Q: What is the target?

A: A putative N-acetyltransferase from Sphaerotilaceae, or possibly one domain of it.

Q: Here is the target sequence: MAAEPLRIDPLAPADVPAVRALLVAGLTERWGGYEPRFNPDIEALAQGFDGRLTLVARRGGTIVGTGALRPAGAGRFEIVRMSVASEHRRQGVGAQVLAALLDAARQRGAHELVLETTRSWQSAIEFYEQHGFRRTHDDGEDAWFVRELPAG

And here is the starting minibinder, 89 residues long: GLSPERRAAIAELLADVERIVNEELRRLGLTRKNINYNAFVDAMTARLLRMARGGLGKDALAGLSPEEQEELIRAIVIHALSRRFFEKA

Predicted structure:
Amino acid sequence: MAAEPLRIDPLAPADVPAVRALLVAGLTERWGGYEPRFNPDIEALAQGFDGRLTLVARRGGTIVGTGALRPAGAGRFEIVRMSVASEHRRQGVGAQVLAALLDAARQRGAHELVLETTRSWQSAIEFYEQHGFRRTHDDGEDAWFVRELPAG
Amino acid sequence: GLSPERRAAIAELLADVERIVNEELRRLGLTRKNINYNAFVDAMTARLLRMARGGLGKDALAGLSPEEQEELIRAIVIHALSRRFFEKA
């Protein structure tokens, strides 16, 4: 069957319960549980006080993915909280969310995007490397990546 | 809701606290695995309250009772730790 096209929009108040559920489900799958105290950004999605832009991907009215872009100083932005619903993986959702975050970063004048992910998550590492991110260093259990954005 | 000025002041305080927290974590060699979370939050909150007497976060803390100032600073320390250890791609 033909997949409905993705729509990617900034997080709206009505989206908060579904985006929270998506993020919690992803963390539970990866880590076996979810602790709200250590994830205040997820518990306060509606408030959004740190200047981040959260994008939401929809297919047929269903939220299937999310990712966020936050300032990291000196023309840098960081990608955090990428998630794709398990039943929608390997269908390009993550790539489209990432492309939208890159476009938003360019519009904000970013020189670089950075991110970190767990060193043992080979599929995530491969995904970011396939999308122009270069591994720069490890820090404990995490790997750091950069993608430079040429000035316009 | 919060005024744009108040929101900007809190964001500025968060940025300052993130820098201070990250410097201290690096100095002490603290990682997600070896940190005593409650002890670090308590000690950092107390240190930042002392720094607030010297002007840190003046605009963000304006008009708050001492109890409210401690609550805000503690919440900001927790946010800084979350951004350092838990908020990943």

What site does it occupy?

A: One that mixes nonpolar target residues, such as Phe38, Pro40 and Phe49, with charged ones, such as Arg37, Asp50, Arg70 and Glu116. The binder meets it mainly with its second and third helices and its C-terminal tail. All structures and effects on binding here are computed predictions, not measurements.

Q: Weaker or stronger: the binder with Glu87Thr?

A: Much weaker, by prediction. Glu87, in the binder's tail, forms salt bridges with target Arg52 and Arg70, though it also lies near the target's acidic Asp41 and Asp50. With threonine, the binder cannot be placed reliably. A short, neutral side chain probably fails to reach the arginines. Glu87 stays.

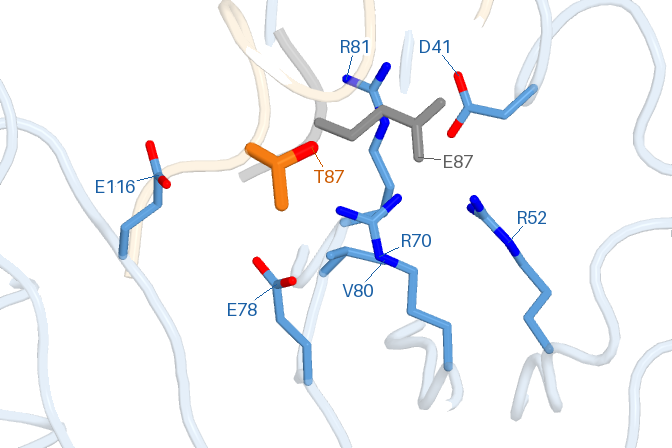
Glu87Thr is overlaid on the earlier pose, with the old side chain gray, the new one orange, and target residues including Asp41, Arg52 and Arg70 blue. In every panel, a dashed line is a polar contact in that particular model; some don't hold up in repeat predictions, and the text doesn't count them.

Q: Is His79Thr likely to strengthen binding?

A: Yes, likely by a large margin. On the binder's third helix, His79 rests against target Pro40 and Phe49, while threonine touches only Phe49. Elsewhere, binder Glu87 gains contact with target Val80, and binder Lys33 loses its salt bridge to target Glu141. The smaller side chain may let the helix and tail settle more comfortably. This becomes the best design so far.

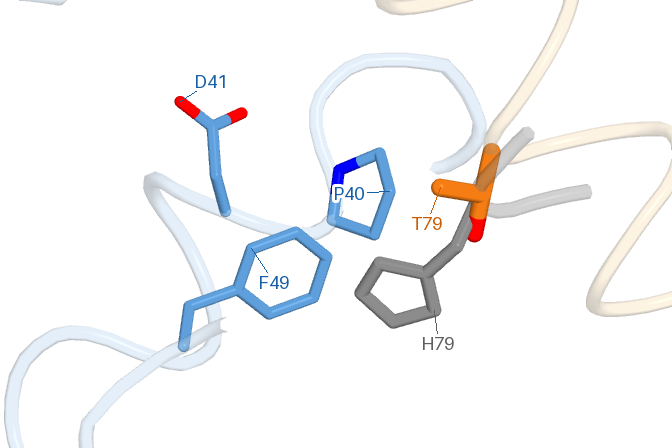
His79Thr is shown with target Pro40, Asp41 and Phe49.

Q: Tell me what Lys88Tyr does to that design's affinity for the target.

A: It lowers the predicted affinity sharply. Lys88 in the binder's tail pairs with target Glu116 and Asp142, and its backbone hydrogen-bonds to that of target Arg81. The tyrosine design has no dependable bound arrangement, plausibly because a bulky, neutral ring cannot replace a positive charge between two acids. Lys88 is kept.

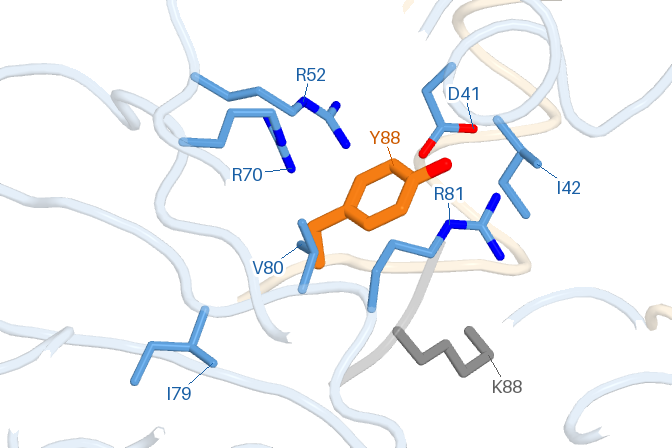
Lys88Tyr is overlaid on the earlier pose, among target residues including Arg70, Val80 and Arg81.

Q: Is Arg53Glu likely to be harmful to binding?

A: No, likely neutral. Position 53 lies on the binder's second helix, and neither side chain makes lasting contact with the target, which probably explains why reversing the charge matters so little. The mutation is not carried forward.

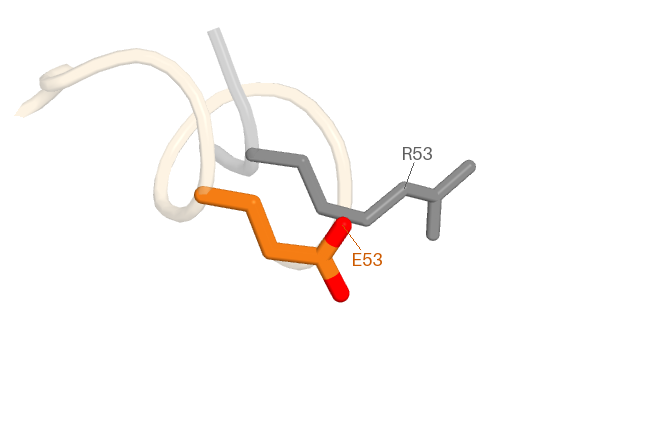
Arg53Glu is shown with no target residue near enough to draw.

Q: Does Arg74Glu make the binder weaker or stronger?

A: Stronger, as modelled. Arg74 on the binder's third helix holds a positive charge close to target Arg37. Glutamate forms a salt bridge there instead, so the gain probably comes from turning repulsion into attraction. It joins His79Thr in the best design so far.

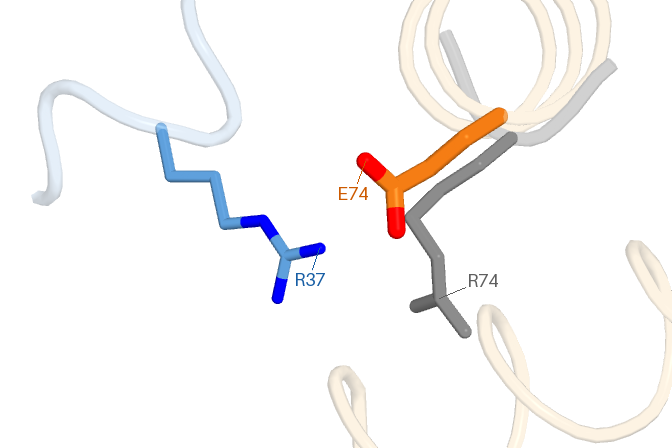
Arg74Glu is shown beside target Arg37.

Q: Is Ile76Leu likely to strengthen binding?

A: No, probably neutral. Although position 76 is also on the binder's third helix, neither isoleucine nor leucine engages the target consistently, and the two are alike in size and greasiness. Ile76 stays.

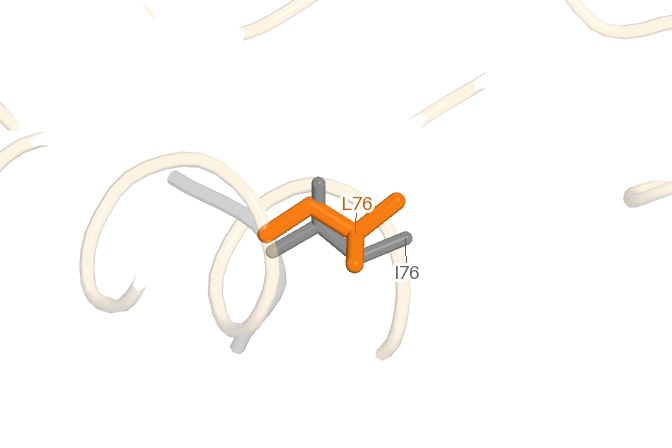
Ile76Leu is shown with no target residue in drawing range.

Q: What does Tyr37Met do to affinity for the target?

A: It raises the computed affinity. Both side chains reach from the binder's second helix to target Phe38. With methionine, binder Asn38 also meets that ring, while binder Arg84 loses a salt bridge to target Asp139. A flexible nonpolar chain may fit around the ring better than a rigid tyrosine. The best design so far now carries Tyr37Met + Arg74Glu + His79Thr.

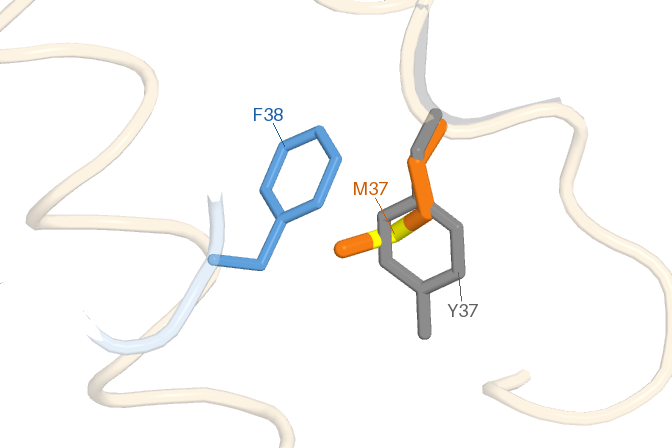
Tyr37Met is shown beside target Phe38.

Q: Is Asn38Asp likely to harm binding?

A: No, it is expected to make little difference. Asn38, on the binder's second helix, hydrogen-bonds to target Arg37 and leans on target Phe38. Aspartate makes a salt bridge with the arginine but gives up the ring contact, and the two changes may cancel. Asn38 is retained.

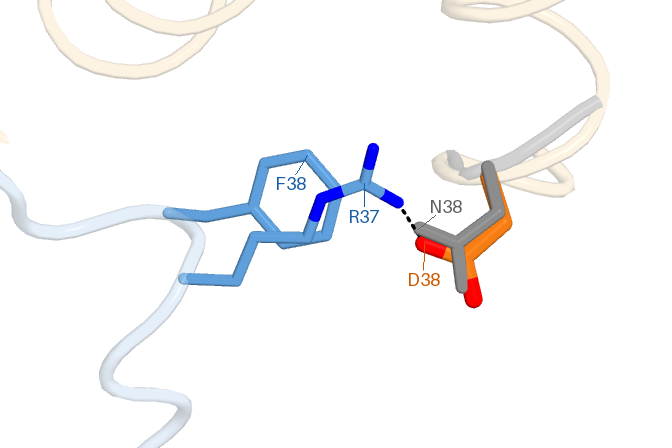
Asn38Asp is shown with target Arg37 and Phe38.

Q: Weaker or stronger: the binder with Glu87Gln?

A: Neither, by prediction. In the binder's tail, glutamine trades the salt bridges to target Arg52 and Arg70 for hydrogen bonds to both and to target Asp41, and it removes a negative charge from beside the target's acids. Binder Ile78 and Phe86 lose touch with target Pro40 and Asn39, respectively. Set beside the threonine result, this suggests that reach and polar bonding matter more here than charge. Glu87 stays.

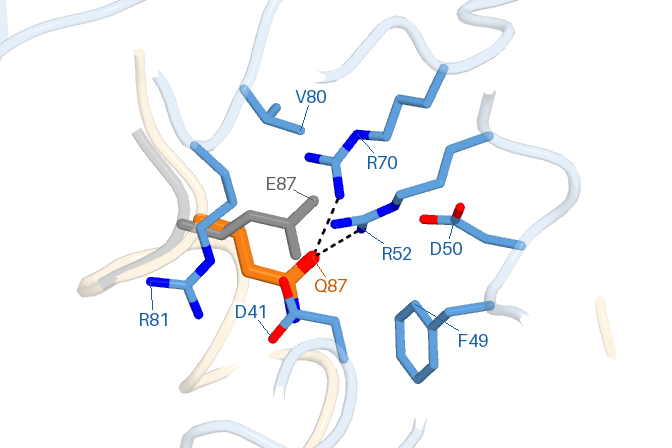
Glu87Gln is shown among target residues including Asp41, Asp50, Arg52 and Arg70.

Q: Is Ile78Thr likely to strengthen binding?

A: No, it probably weakens it. From the binder's third helix, Ile78 nestles against target Arg37, Phe38 and Pro40. Threonine keeps the first two but loses the proline, and binder Phe86 parts from target Asn39. A smaller, more polar side chain seems to cover this patch less well. Ile78 is kept.

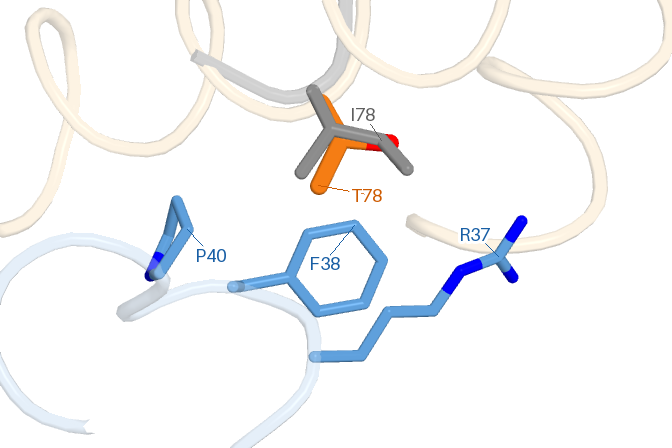
Ile78Thr is shown with target Arg37, Phe38 and Pro40.

Q: Tell me what Phe86Arg does to affinity.

A: It is predicted to lower it greatly. Phe86, at the end of the binder's third helix, lies against target Phe38 and Asn39 and makes a backbone hydrogen bond to target Arg81. With arginine, no trustworthy placement emerges. Losing the aromatic packing is a likely cause, and a positive charge near target Arg81 may add to it. Phe86 stays.

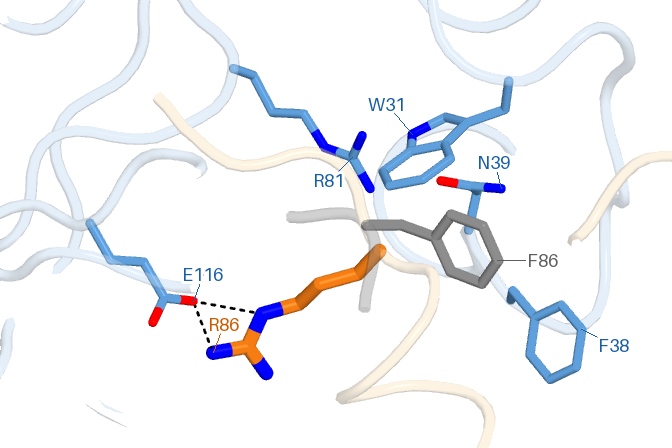
Phe86Arg is shown with target Trp31, Phe38, Asn39, Arg81 and Glu116.

Q: Is Arg83Gln likely to be harmful to binding?

A: Yes, likely harmful. Arg83 on the binder's third helix forms a salt bridge with target Asp50 and lies along target Arg70, despite the positive charges of that residue and target Arg52. Glutamine only grazes target Arg70 and Glu116. The lost bridge and packing apparently outweigh any relief from repulsion, so Arg83 remains.

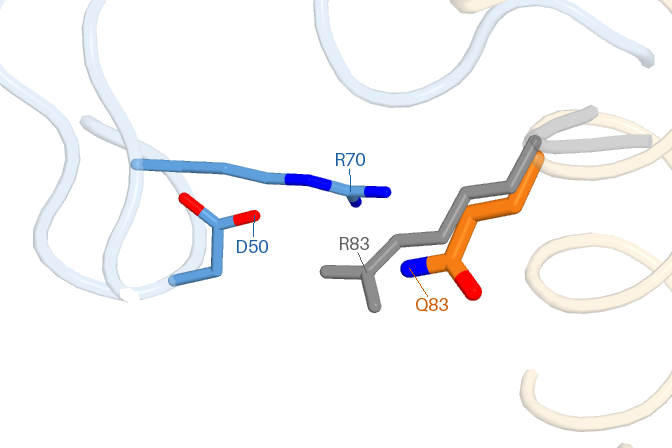
Arg83Gln is shown with target Asp50 and Arg70.

Q: Is the binder weaker or stronger with Arg84Gln?

A: Neither, as modelled. In the best design so far, Arg84 on the third helix pairs with target Asp142. Glutamine merely brushes target Glu116 and Asp142, but binder Arg26 gains a salt bridge to target Asp139, which may compensate. The mutation is not adopted.

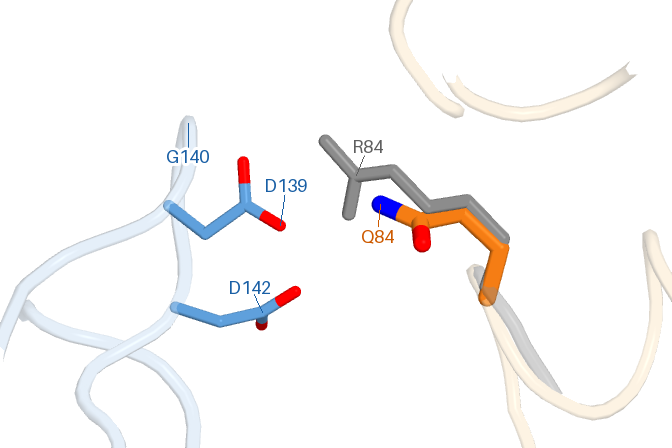
Arg84Gln is shown with target Asp139, Gly140 and Asp142.

Q: Is Met37Val likely to strengthen binding?

A: No, it probably weakens it a great deal. Valine still touches target Phe38 from the second helix, but binder Asn38 and Val41 both lose that ring, and binder Phe86 loses target Asn39. Binder Arg84 gains a salt bridge to target Asp139, and binder Glu87 a contact with target Asp41. The short, branched side chain may seat the helix less well, though the contacts only partly explain so large a drop. Met37 stays.

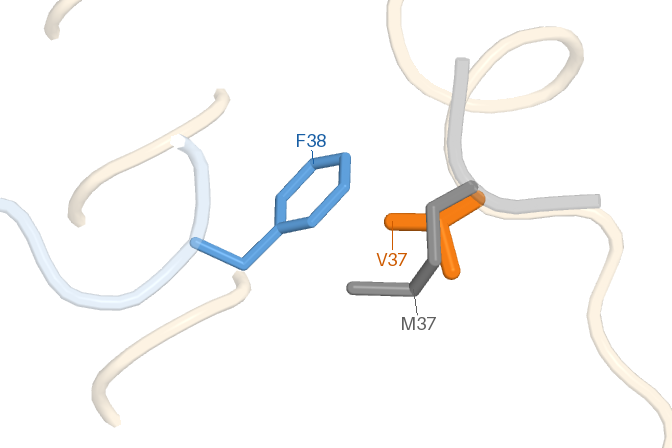
Met37Val is shown beside target Phe38.

Q: Tell me what Arg84Leu does to affinity for the target.

A: It leaves the predicted affinity about the same. Leucine gives up the salt bridge to target Asp142 and hardly reaches that residue, and binder Phe86 loses target Asn39. As with glutamine, binder Arg26 picks up target Asp139, perhaps making up the difference. Arg84 is retained.

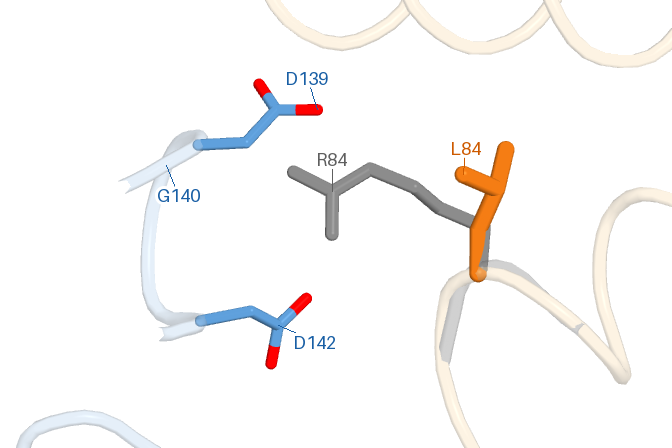
Arg84Leu is shown with target Asp139, Gly140 and Asp142.

Q: Which design is best overall?

A: The one with Tyr37Met + Arg74Glu + His79Thr. It is predicted to bind far better than the starting design, and its interface is modelled with confidence. Its sequence is: GLSPERRAAIAELLADVERIVNEELRRLGLTRKNINMNAFVDAMTARLLRMARGGLGKDALAGLSPEEQEELIEAIVITALSRRFFEKA

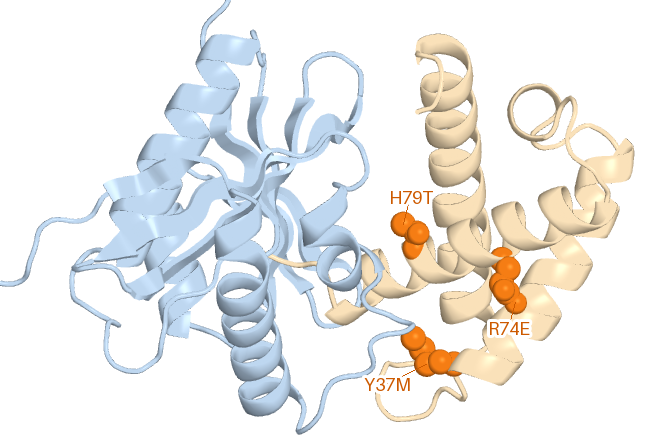
The whole complex is shown with the target pale blue, the binder pale orange, and the side chains of Tyr37Met + Arg74Glu + His79Thr as orange spheres.

Q: So what does this target want from a binder?

A: The predictions favor nonpolar cover around target Phe38 and Pro40, supplied by a flexible methionine at binder position 37, isoleucine at 78 and phenylalanine at 86. Beside target Phe49, they prefer a compact threonine to histidine at binder position 79.

They also favor matched charges: binder Glu74 with target Arg37, binder Arg83 with target Asp50, and binder Lys88 with target Glu116 and Asp142. Binder position 87 suits a polar side chain long enough to reach target Arg52 and Arg70, either glutamate or glutamine. Binder positions 38, 53, 76 and 84 tolerate the replacements tried.

On the binder, the predictions argue against short, branched residues at 37 and 87, a small polar one at 78, arginine at 74 or 86, and giving up the positive side chains at 83 and 88.